Nanobody variants against the probable cyclase otaY

Target, otaY from Aspergillus carbonarius: MTTPTPTTLKHHATTILTTLVNDRQTAAIEHLLHPTITLKHNDLPAMSKSELIAFWPEVLAQSPHFRVQIRDVIAEGNKVWVYSRVEGRLGEGVMDDFHMMVFDEEGLVVRSTGVQRVVEGEM

Starting nanobody (VHH): EVQLVESGGGLVQPGRSLTLSCAASGSISSLNVMGWYRQAPGKQRELVAAISRDKTYYADSVKGRFTISRDNAKNSIYLQMNSLRPEDTALYYCARAPDPFSAPDYWGQGTQVTVSS

Computed backbone of the complex, before any changes:
């Protein structure tokens, strides 16, 4: 039994995001999330795993063109930072999305913090 | 398209109460998260309270004094502000986020609350 490498954790983090958004397959990444995970987005309260599972299909239905493009990924210890570009979430706008994910010794996400910023003037 | 119109602001003495209202026009779903934000002079805009279908949230500075509520029949949200203090003085905005995982995409123009002797 070995502690996951930074490369493995980066892969888990990006897989979670692309599978949830691009592949639209919420159940496919459930096994990568610790049962007690907390998910905080922007200024809103942290959400649970069960809330993610319940809400995310509705988010997808509301946003049929929602897509994410991974732009950069950095790992330090048990934390991974993902910068991505997001389309189809807010009207015509493009957003920068930043997630920091904290992993346990088995490679499960125990905490995720995400923030978004609308890209002004889009370039 | 959604428009949000706040009302109920004003000048009040410390210790008094105000109720802010935010009337929404357009389609508001149960997935949407409605929030009250405020911006005091020289400060950044901050979340004061938010309401989703499952949860309410309050900034620490207002817990126990402010209450957010939603009336789906009137397509409105409210902020009951009790025990007002001078530091609550700010321009208060209503905002809508499409879901709990998104930043707000619609904002009202704001209503001024001034708490002063």

The site combines a helical face, target E51 to Q62, with target loops at N42 to M47 and at R89 and L90. In the nanobody's CDR3, F101 sits among target H41, M47, L52, F55, W56 and V59, while D99 forms a salt bridge with target R89. In CDR2, R53 and K55 pair with target E58 and E51 respectively, and CDR1 lays L31 against the helix.

Residues not labelled as target belong to the nanobody, and numbering is sequential along each chain, not by an antibody scheme. Every structure and binding effect here is a computational prediction, not a measurement. Each candidate is compared with the parent sequence, the best design up to that point.

The first candidate combines F101M and A103S in CDR3, and predicted binding is slightly weaker. Methionine keeps contact with target H41, M47 and F55 but gives up the ring's reach to target L52, W56 and V59. Position 103 exchanges a backbone hydrogen bond to target Q116 for a hydrogen bond to target N42. Poorer filling of the hydrophobic pocket is a plausible cause, though neither substitution is isolated.

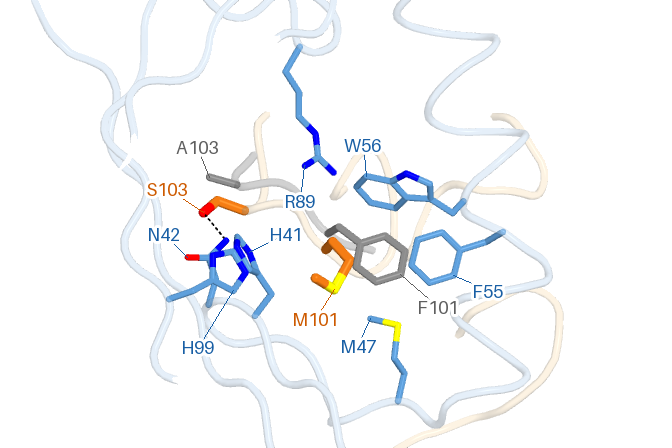
F101M and A103S near target H41, N42, M47, F55 and W56, with old side chains gray, new ones orange and target residues blue. Only one of the repeated predictions is pictured each time, with dashes for its possible hydrogen bonds; a bond that most other predictions lack is treated as absent in the text.

D99Y with A103H, both in CDR3, is expected to reduce affinity greatly. In the parent sequence, D99 pairs with target R89 and the A103 backbone bonds to target Q116. The candidate cannot be placed reliably on the target, so its contacts are unknown. Lost charge and added bulk are both possible causes.

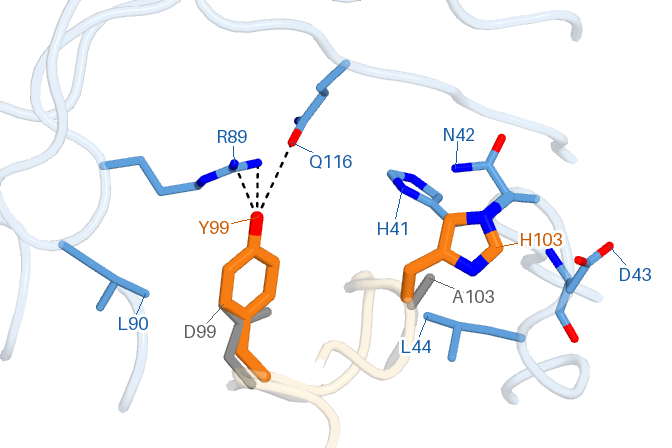
D99Y and A103H, with the old binder laid onto the new pose, near target N42, D43, R89 and Q116.

With D54G in CDR2 and P98L in CDR3, the modelled interaction is about the same. D54 only grazes target F55, and glycine has no stable contact. Leucine preserves the backbone hydrogen bond from 98 to target Q62 and leans on target R89 instead of target L90, so little appears to be given up.

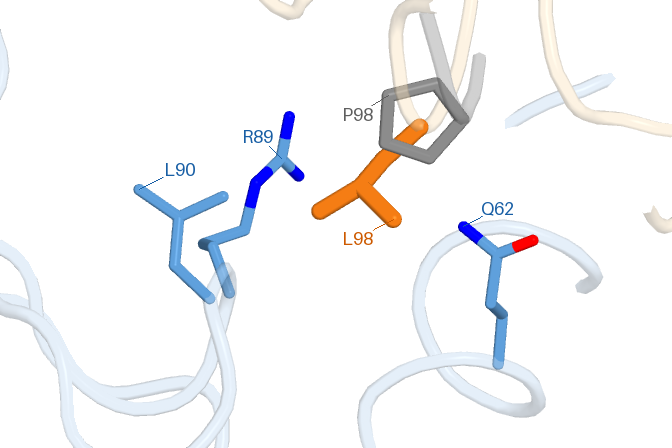
P98L beside target Q62, R89 and L90.

A103G alone leaves predicted binding essentially unchanged. Glycine keeps the backbone hydrogen bond to target Q116, which needs no side chain. Nearby contacts shift, but the alanine methyl seems to contribute little.

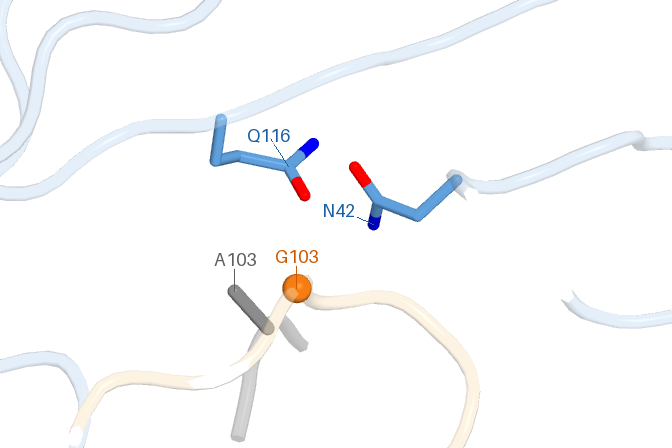
A103G beside target N42 and Q116.

K55M in CDR2 is predicted to diminish binding. Lysine's salt bridge with target E51 gives way to nonpolar contact with target P45, and P98 loses its hydrogen bond to target Q62. Methionine offers similar length without a charge, which suggests that the charge matters here.

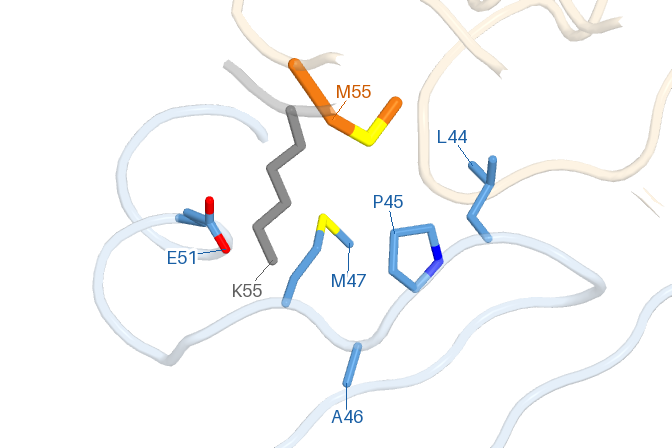
K55M near target P45, A46, M47 and E51.

The next candidate carries D54T and A103P, and the modelled interaction gets stronger. Where aspartate only brushes target F55, threonine rests against it and hydrogen bonds to target E51, perhaps also relieving repulsion between two acids. Proline trades the backbone hydrogen bond at 103 for close contact with target N42, M95 and Q116. Either could be responsible, and both enter the parent sequence.

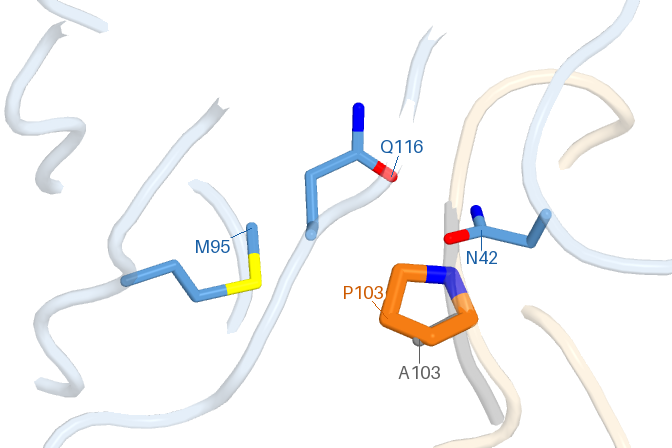
A103P among target N42, M95 and Q116.

Pairing K55M with P103I has no clear effect on expected affinity. Position 55 loses its salt bridge to target E51 and its hydrogen bond to the target A46 backbone. Isoleucine keeps proline's partners, adds target L90 and R117, and restores the backbone bond to target Q116. Since K55M alone is unfavorable in the starting design, isoleucine may be offsetting it. Neither is kept.

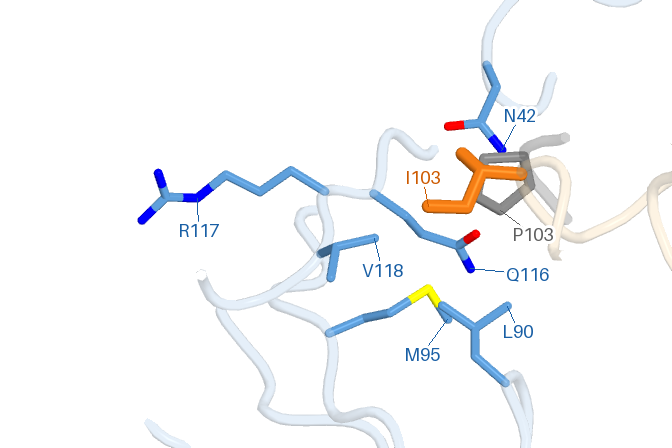
P103I among target N42, L90, M95, Q116 and R117.

For K55V with P103Q, predicted binding is much weaker. The short, uncharged valine hardly reaches target E51, and T54 also loses its hydrogen bond to that residue. Glutamine bonds to target N42 but lacks proline's contact with target M95 and Q116. The salt bridge is gone again, apparently without compensation.

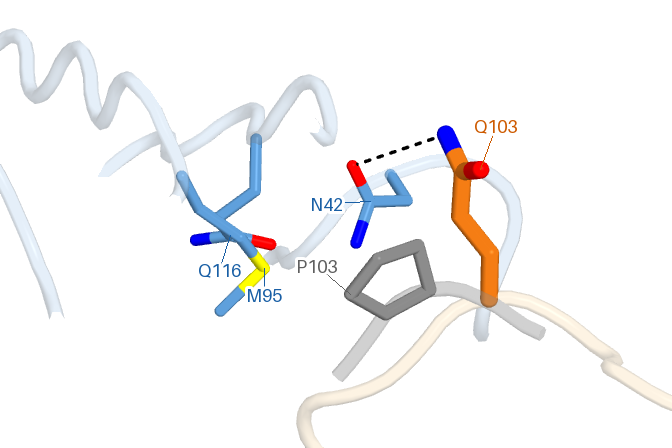
P103Q near target N42, M95 and Q116.

Y57D in CDR2 is expected to reduce affinity. Both side chains contact target P45, so the contacts do not readily explain the result, although V33 parts from target L44. An aromatic ring probably suits proline better than a carboxylate does, especially near the acidic target D43.

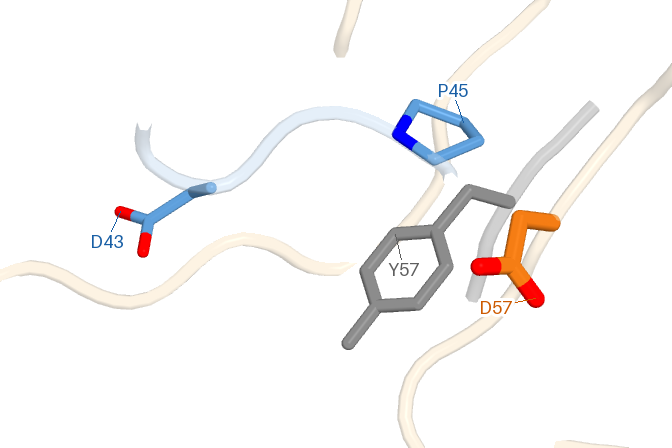
Y57D beside target D43 and P45.

P98S in CDR3 makes little difference to the modelled interaction. The backbone hydrogen bond to target Q62 survives with serine, as it does with leucine, suggesting a tolerant position. The parent sequence retains proline.

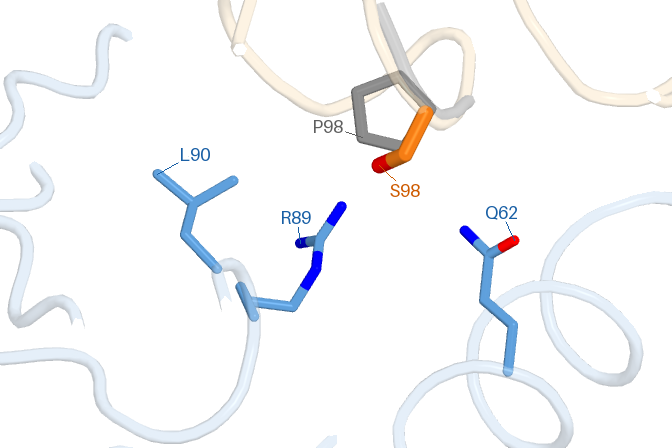
P98S near target Q62, R89 and L90.

Predicted binding also holds about level with D105L, late in CDR3. Aspartate has only marginal contact with target L90, while leucine meets the terminal target M123. This apparently peripheral contact brings no net gain, and the substitution is not carried forward.

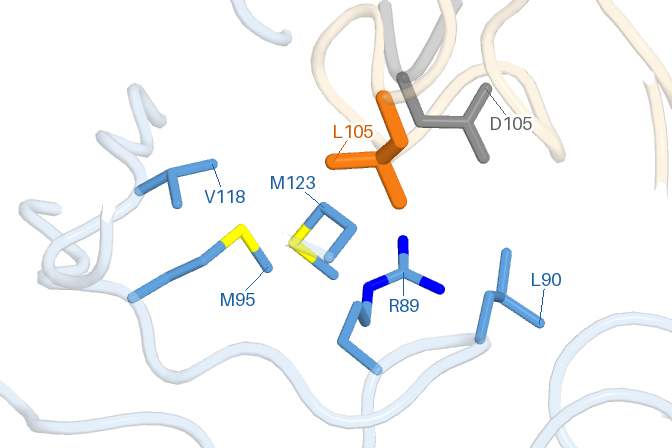
D105L near target L90, M95, V118 and M123.

P104F in CDR3 is predicted to boost binding slightly. Proline has no consistent partner, whereas phenylalanine reaches target L44, and framework Y37 gains a hydrogen bond to target D43. Covering the leucine with a nonpolar ring may account for the small gain. F104 joins the parent sequence.

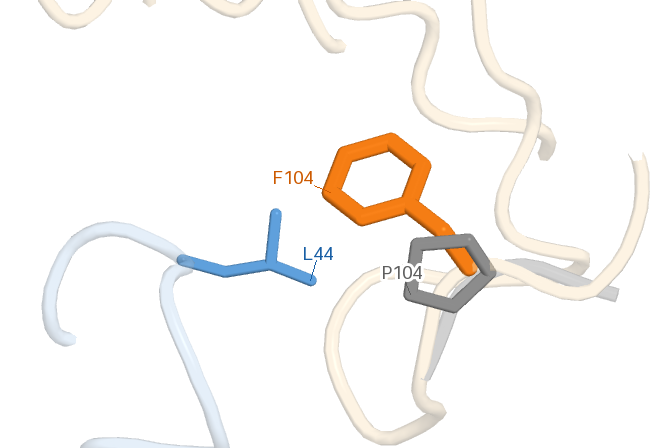
P104F beside target L44.

Together, T54L and P103T are expected to enhance affinity. Leucine gives up threonine's hydrogen bond but lies against target E51 and F55. T103 leaves target M95 and Q116, stays against target N42 and hydrogen bonds to target D43. L47 and A50 also settle onto target P45. Nonpolar cover on the helix and a polar partner for the loop may both help, and the parent sequence takes up the pair.

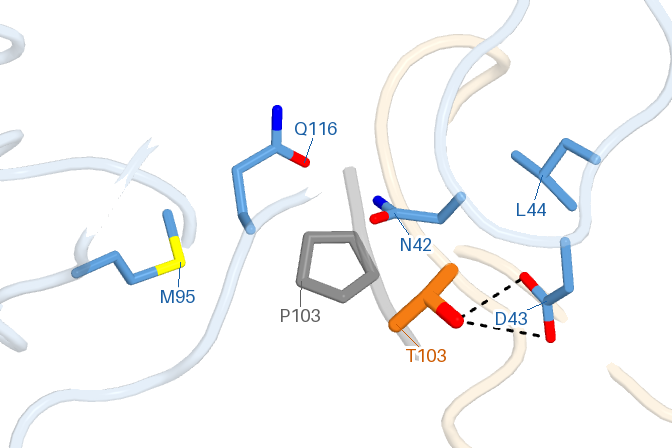
P103T near target N42, D43, L44, M95 and Q116.

With A50V in CDR2 and P100D in CDR3, the modelled interaction gets far weaker. Alanine fits against target P45, but the larger valine only skims target L44 and P45. Aspartate at 100 keeps target M47 and loses target F55, while L31 slips off target F55 and V59. A charge on this nonpolar patch, crowding at 50, or both could be responsible.

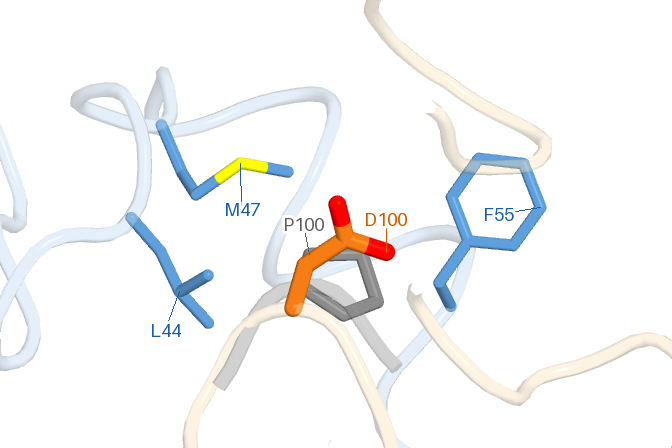
P100D near target L44, M47 and F55.

K55H with D99W is predicted to diminish binding sharply. Histidine still touches target E51, and tryptophan spreads over target W56, V59, R89 and L90, but both positions lose their salt bridges. F101 also loses contact with target F55. The added aromatic surface seems a poor replacement for paired charges.

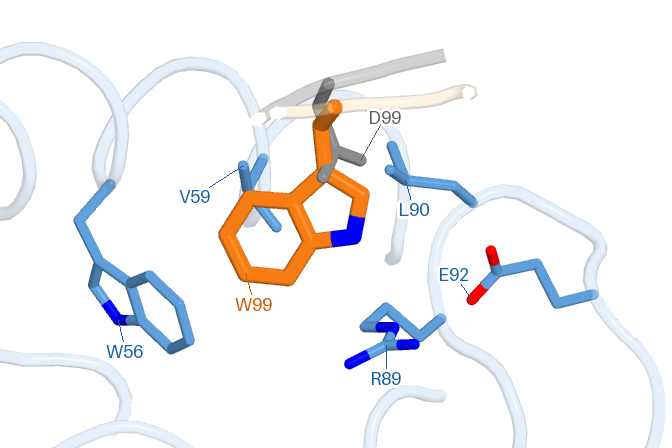
D99W among target W56, V59, R89 and L90.

The candidate with L54N and P100F has weaker predicted binding. Asparagine does not maintain leucine's contacts with target E51 and F55. Phenylalanine adds target P45 to proline's partners, yet L31 comes away from target F55 and V59. Lost cover at 54 or displacement by the larger ring could explain this, and neither substitution is kept.

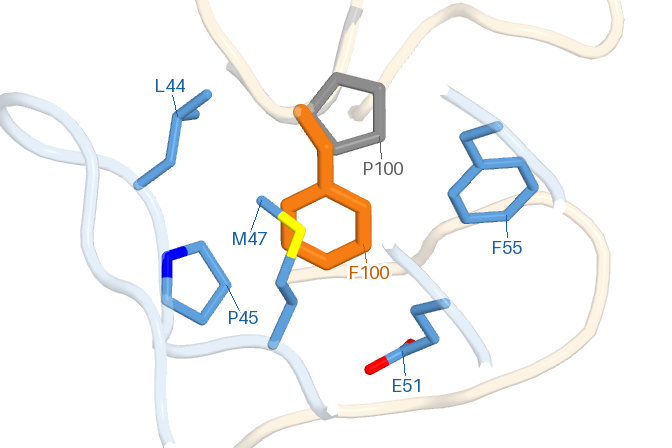
P100F near target P45, M47, E51 and F55.

The best design overall differs from the start by D54L, A103T and P104F. Its predicted binding is far stronger, and its interface is modelled with confidence.

Final sequence: EVQLVESGGGLVQPGRSLTLSCAASGSISSLNVMGWYRQAPGKQRELVAAISRLKTYYADSVKGRFTISRDNAKNSIYLQMNSLRPEDTALYYCARAPDPFSTFDYWGQGTQVTVSS

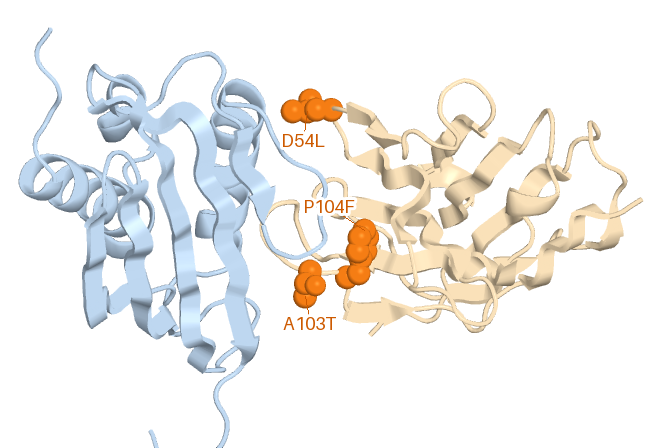
The whole final complex, with the target pale blue, the binder pale orange and the side chains that differ from the start as orange spheres.

Against this target, the predictions favor a nonpolar center flanked by complementary charges. An aromatic F101 fills the pocket around target M47, F55 and W56, supported by P100 and L31. Around it, the favored design keeps a positive residue at 55 for target E51 and a negative one at 99 for target R89, though 99 is varied only alongside other positions. R53 pairs with target E58 but is untested.

The predictions also favor leucine at 54 against the helix together with threonine at 103 beside target N42 and D43, and aromatic rings at 57 and 104 for target P45 and L44. Positions 98 and 105 tolerate the substitutions tried. The clearest things to avoid are removing the charge at 55 and placing an acid at 57. On the evidence of paired substitutions, it is also prudent to keep 50 small, retain proline at 100 and avoid bulky aromatics at 99.